Substitutions in a minibinder against an antibiotic biosynthesis monooxygenase

The target is an antibiotic biosynthesis monooxygenase, or possibly one domain of it: MITVSNRIPVHPDHSEAFEKRFQERLGLVDKMDGFIAYRLLRPTKEDQPYVVLTFWESEEKFRAWTSSDEFREQHKKERTLGPEAFTGPVQLEVHEIAQESGATLS

The starting binder has 85 residues: EPIEDTPRGRELLRLALEFARERNMAAFDGAVEWVEDDDGNVYFAFFSDLKGFPPNYVRVSPDGEVSAVVDKKEIRRILDRIEEQ

Modelled complex:
Amino acid sequence: MITVSNRIPVHPDHSEAFEKRFQERLGLVDKMDGFIAYRLLRPTKEDQPYVVLTFWESEEKFRAWTSSDEFREQHKKERTLGPEAFTGPVQLEVHEIAQESGATLS
Amino acid sequence: EPIEDTPRGRELLRLALEFARERNMAAFDGAVEWVEDDDGNVYFAFFSDLKGFPPNYVRVSPDGEVSAVVDKKEIRRILDRIEEQ
């Protein structure tokens, strides 16, 4: 099991619009083979990005999604927030879960 | 002729993907748009692994220099050209 973190630097004036627009689209990825879960992480300080954290069965499953026709078709005709909503590039990181503890994630 | 069907286009894409990978920028060859400006710069818009937001933008100059595009006016021009195609 792996995590994929997209670190998205959103301008503070656009935070509400970002959360709303992103939430409206997340349901499409929920049906992908190997997708496990998602979390949208809101920054607690202005100089920190949003993090879209997804959990996948394997890196192979994640790469199959990003190489799929479904992925390509979903990005056609997409209307995004304008460039004014963001303050820099999206950073992407992939991690294996090496350790975990605790039973409550709410 | 689509730039992606030429040796030049494939090399430019390879350079842009390598640049992005070195900087941990999200970039996937499965979801990319291309435009070329009148000065011979080629711009890539790499869409994220999730549907929505935002693309990462990479410029390759005619002499092979690679840079991230972060200026909002330049990004708007890239998006406008992509929509015209």

The site includes target strand residues N6, I8, V52 and L92, helical residues such as F22, F62, F71 and H75, and nearby loops. Binder residues 23 to 26 form backbone hydrogen bonds with target V90 to L92, binder loop 47 to 54 reaches between the target's helices and strands, and the binder's second helix rests against target P83 and E84.

All structures and outcomes here are computed predictions, untested by experiment. Each variant is made from the best design so far and compared with it.

The A26I+A31V variant is predicted to bind far worse. Binder A26 had a backbone hydrogen bond to target V90 and touched L92, while binder A31 lay against target F71 and H75. Neither replacement holds a steady contact, and the binder shifts position. Branched side chains may be too bulky here, though either substitution could be responsible.

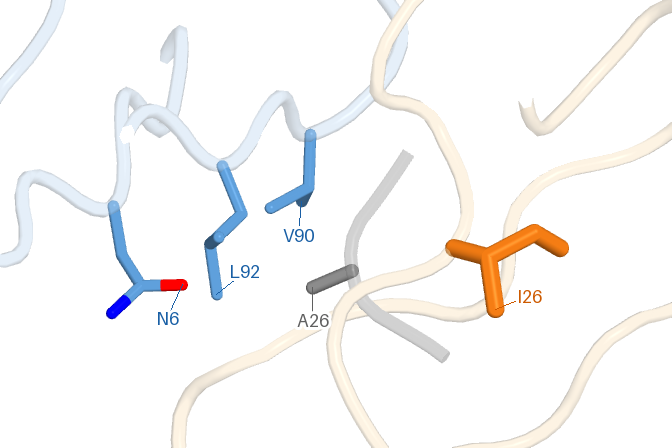
A26I near target N6, V90 and L92, with the old side chain gray, the new one orange and target residues blue. Dashes in these pictures mark polar contacts in a single prediction; the text follows the consensus of the predictions, so the two can differ.

G30N+G52E appears to improve modelled binding. Both glycines offered only backbone hydrogen bonds, to target R72 and E78 respectively. Now binder N30 bonds to the target T66 backbone and touches F71, while binder E52 lies against target R21 and F22 and bonds through its backbone to T80. The added side chains probably engage unused surface. Both are carried forward.

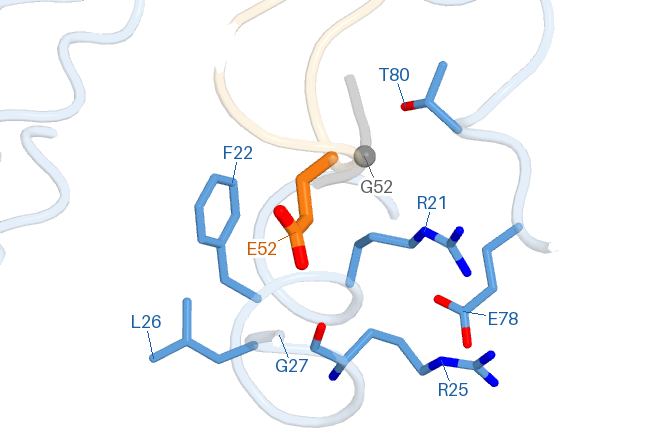
G52E with target R21, F22, E78 and T80.

Under N24F+F28V+F47Y+E52M, predicted binding is far worse. Binder F24, Y47 and M52 preserve much of what their predecessors did, but the smaller V28 no longer reaches target L92. Binder M25 also leaves target P89, and the backbone bond from binder A26 to target V90 disappears. Loosening along this edge may outweigh the extra contacts that binder N30 picks up.

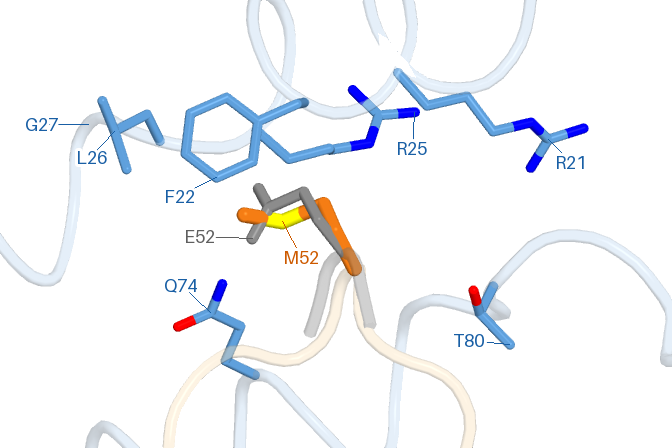
E52M with target R21, F22, R25 and T80.

For A26E, the prediction is much weaker binding. The glutamate keeps alanine's contacts with target V90 and L92 and adds a hydrogen bond to N6. However, binder F28 loses target L92, and binder D49 loses target F62. Since D49 already bonds to target N6, a second carboxylate may crowd and repel it, costing more than the new bond returns.

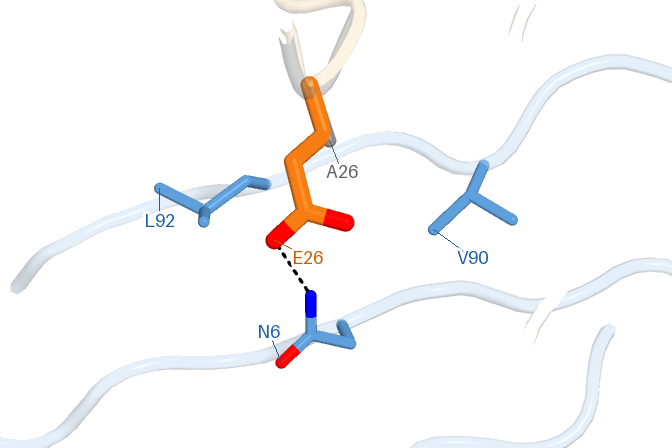
A26E with target N6, V90 and L92.

Grafting K51R+F53N+N56V+K72L onto the best design so far loosens its predicted grip. Binder R51 sits near the like charge of target R21. Binder N53 keeps target N6 and I8 but gives up F22 and V52, and binder V56 loses asparagine's bond to the target V90 backbone. Any of these could hurt, and the added contact from binder L72 to target P83 does not seem to compensate.

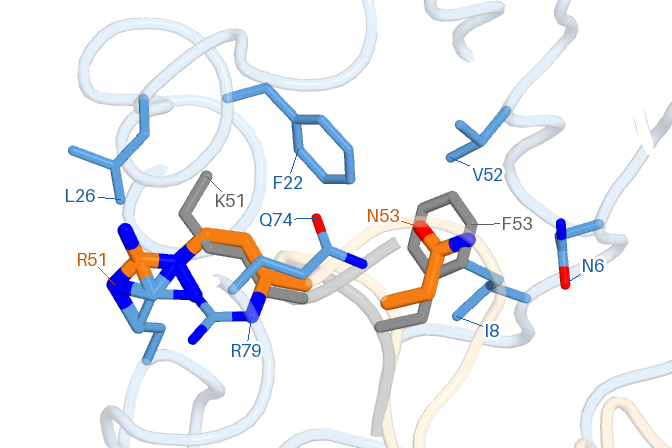
K51R and F53N with target N6, I8, F22, L26, V52 and Q74.

F28M+A31L+E33K+F47L is expected to reduce affinity sharply. Binder M28 lacks phenylalanine's contact with target L92. Both new leucines touch target H75, and binder position 33 stays out of the interface. Nearby, binder N30 loses target F71, and binder D49 and E52 each lose a backbone hydrogen bond, suggesting that the repacking disturbs both loops.

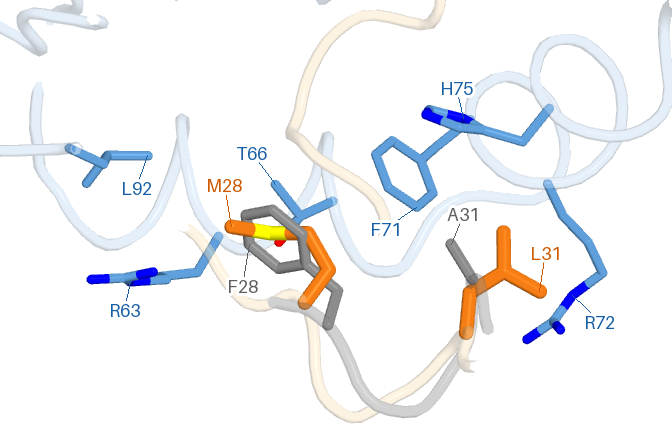
F28M and A31L with target T66, F71, H75 and L92.

With P54K, the modelled interface binds far worse. The proline nestled against target I8, F86 and V90, whereas lysine reaches only F86. A charged, flexible side chain is a poor match for this hydrophobic patch, and the proline ring may also help hold the binder loop in shape.

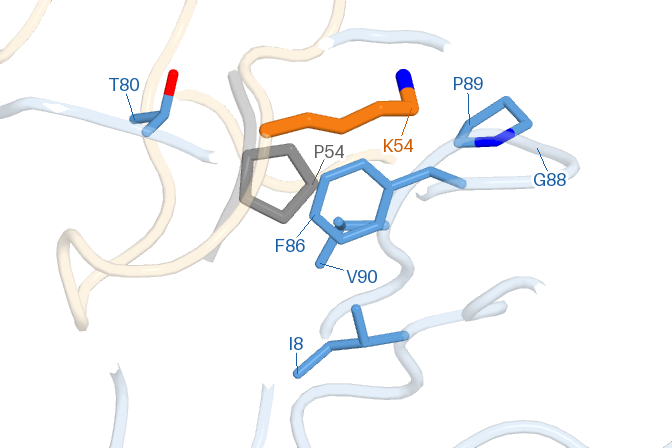
P54K with target I8, F86 and V90.

F28H+E52Q+K72Y+R76Y appears to strengthen predicted binding. Binder Q52 stays against target R21 and F22 and adds a hydrogen bond to the L26 backbone, which an amide can donate and a carboxylate cannot. Both tyrosines cover target P83 and E84, with binder Y76 replacing arginine's salt bridge to E84 with a hydrogen bond. Binder H28 keeps target T66 and F71 but loses L92, so that contact is apparently dispensable. All four are carried forward, and none can be credited alone.

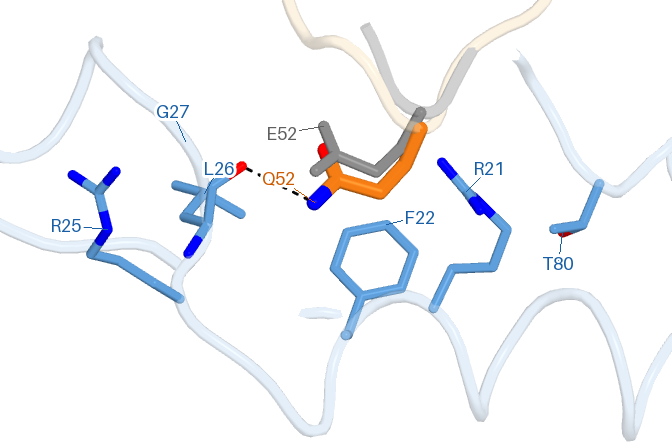
E52Q with target R21, F22, L26 and T80.

Under A31L+K51R+N56Q+Y72Q, computed binding is far worse. Binder L31 loses alanine's contact with target F71, and binder R51 leaves target G27 and sits near the positive charges of R25 and R79. Both new glutamines retain the earlier contacts. Charge repulsion and crowding at binder position 31 are plausible causes, although neither is isolated.

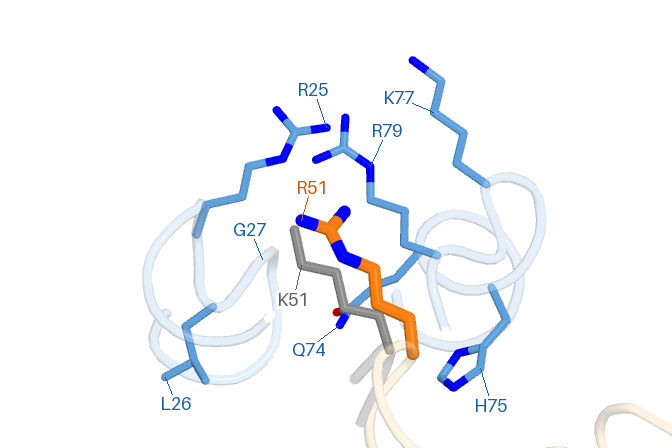
K51R with target R25, Q74, H75 and R79.

The prediction for N30P+L50M+Q52G+Y76R is weakened binding. Proline erases the hydrogen bonds from binder N30 to target T66, S68 and R72. Glycine gives up target R21, F22 and L26 for a backbone bond to T80, and binder R76 does not engage target E84. Binder M50 adds target V52, seemingly too little to offset these losses.

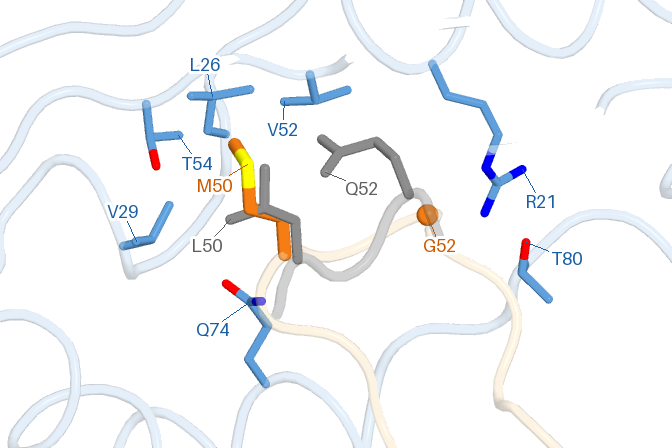
L50M and Q52G with target R21, L26, V29, V52 and T80.

Adding K51Y+P55A to the best design so far loosens its modelled hold. Binder K51 rested against target G27 and Q74, while tyrosine only grazes F22, Q74 and H75. Binder position 55 has no steady contact either way. Binder L50 and Q52 both lose target L26, so the loop may be settling less favorably.

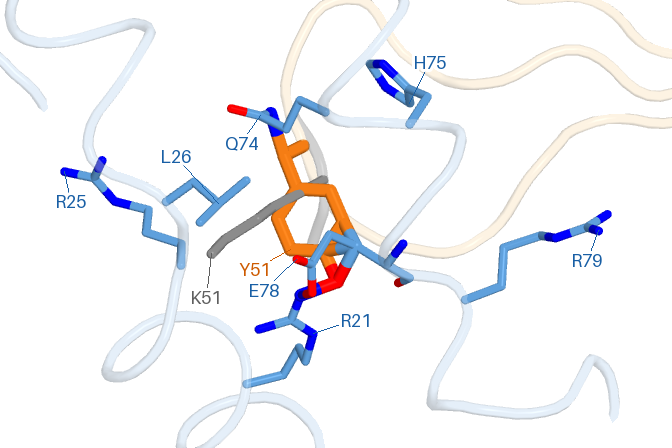
K51Y with target R21, L26, Q74 and H75.

P55F is predicted to be a strongly affinity-reducing change. Phenylalanine reaches target I8 and V90, where proline had no lasting contact. Yet binder L50 trades target L26 and V29 for N6 and V52, and binder Q52 loses its bond to target L26. As the previous variant also suggests, this proline may matter by positioning its neighbors.

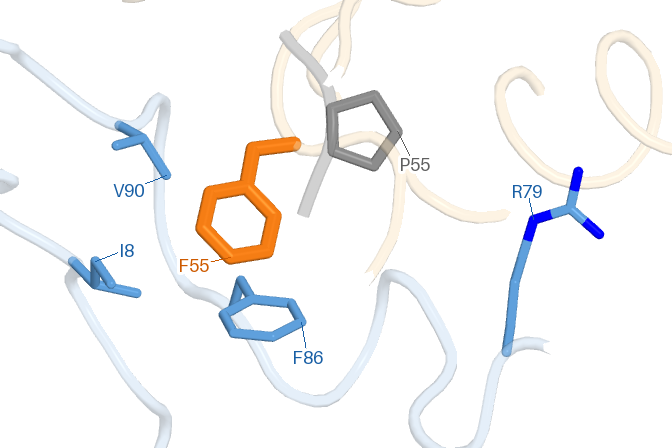
P55F with target I8, F86 and V90.

The N24Q variant is predicted to bind about the same. Either residue pairs with target L92 backbone to backbone, so lengthening the side chain plausibly matters little. The binder keeps N24.

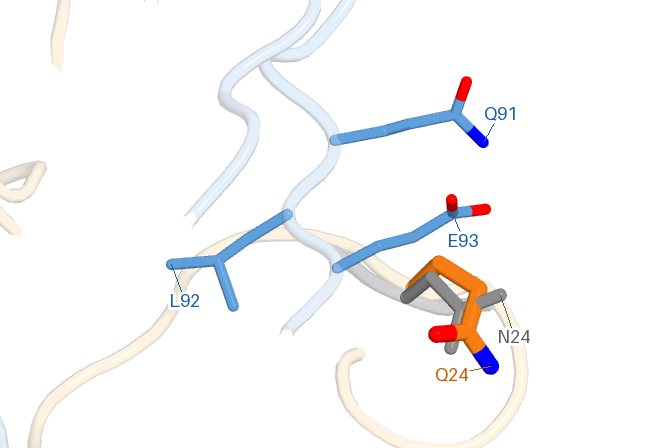
N24Q with target Q91, L92 and E93.

A26F+F47E+D49W+L50F appears to impair computed binding. Binder W49 and F50 spread over more hydrophobic surface, including target F71 and F22 respectively, and binder E47 gains a salt bridge to target R79. But binder position 26 loses its backbone bond to target V90, and position 49 its bonds to target N6 and W65. Extra bulk seems a poor exchange for these hydrogen bonds.

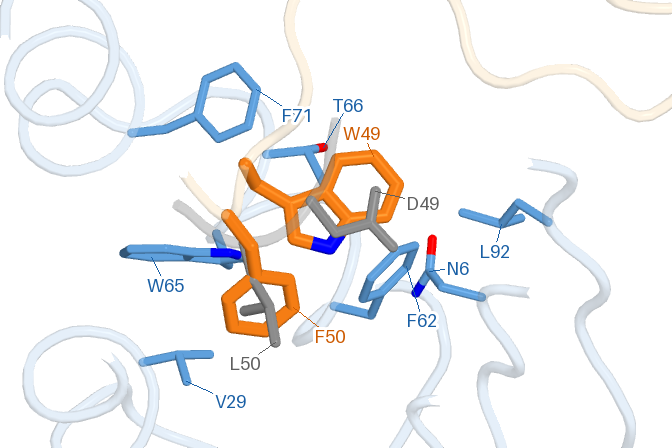
D49W and L50F with target N6, V29, F62, W65 and F71.

Under N30W, binding is expected to be worse. Tryptophan lies against target T66, S67, F71 and R72, but makes none of asparagine's hydrogen bonds to R72 or the T66 and S68 backbone. This single substitution suggests that the spot favors a compact polar partner over a broad ring.

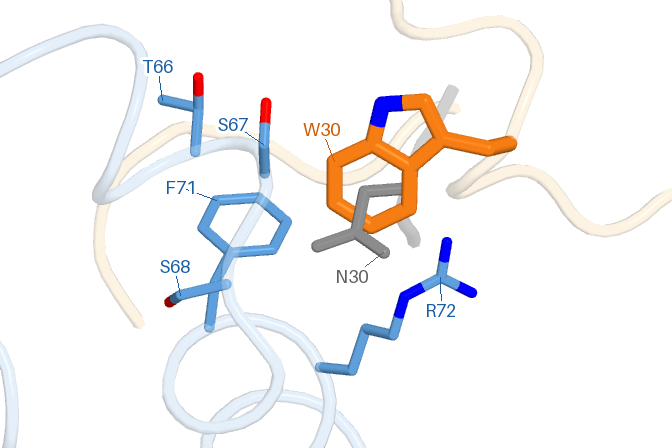
N30W with target T66, S67, S68, F71 and R72.

For M25I, predicted binding is essentially unchanged. Both hydrophobic side chains touch target P89, and an added contact from binder A26 to target V90 brings no evident benefit. The binder keeps M25.

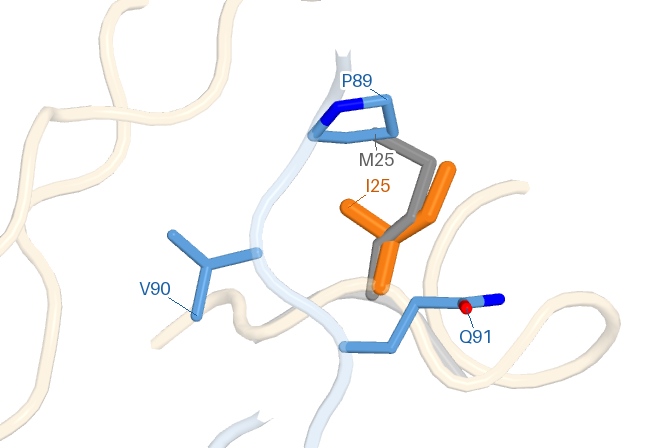
M25I with target P89, V90 and Q91.

Grafting F53I onto the best design so far improves its predicted grip. Isoleucine retains target N6, I8 and V52 and exchanges F22 for V90, while binder P54 regains target I8. A smaller, branched side chain probably fits these strands better while staying hydrophobic, unlike the asparagine tried earlier. F53I is kept.

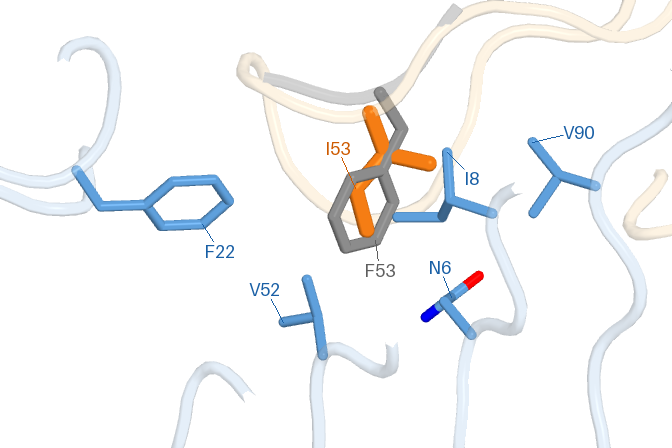
F53I with target N6, I8, F22, V52 and V90.

The best design overall is F28H+G30N+G52Q+F53I+K72Y+R76Y, with a confidently modelled interface and far better predicted binding than the start: EPIEDTPRGRELLRLALEFARERNMAAHDNAVEWVEDDDGNVYFAFFSDLKQIPPNYVRVSPDGEVSAVVDYKEIYRILDRIEEQ

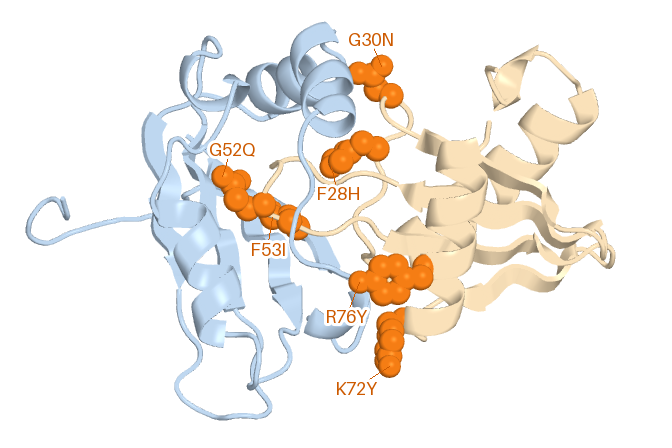
The final complex, with the target pale blue, the binder pale orange and side chains that differ from the start as orange spheres.

For this target, the predictions favor preserving the backbone pairing of binder residues 23 to 26 with target V90 to L92. Binder positions 24 and 25 tolerate conservative changes, while 26 and 31 fare best as alanine, although 31 never changes alone. They also favor hydrogen-bonding side chains at binder N30, facing target T66 to R72, and, on evidence from combined substitutions, at binder D49 and Q52, facing target N6 and the L26 backbone.

The hydrophobic patch around target I8, V52, F86 and V90 suits compact binder I53 and P54, with P55 probably supporting the loop. Binder H28 near target F71, and binder Y72 and Y76 over target P83 and E84, are supported only as part of a group. The predictions argue against charge at binder 26 or 54, replacing either loop proline, and trading hydrogen bonds for bulk. More tentatively, they disfavor arginine at binder 51, close to the target's own arginines.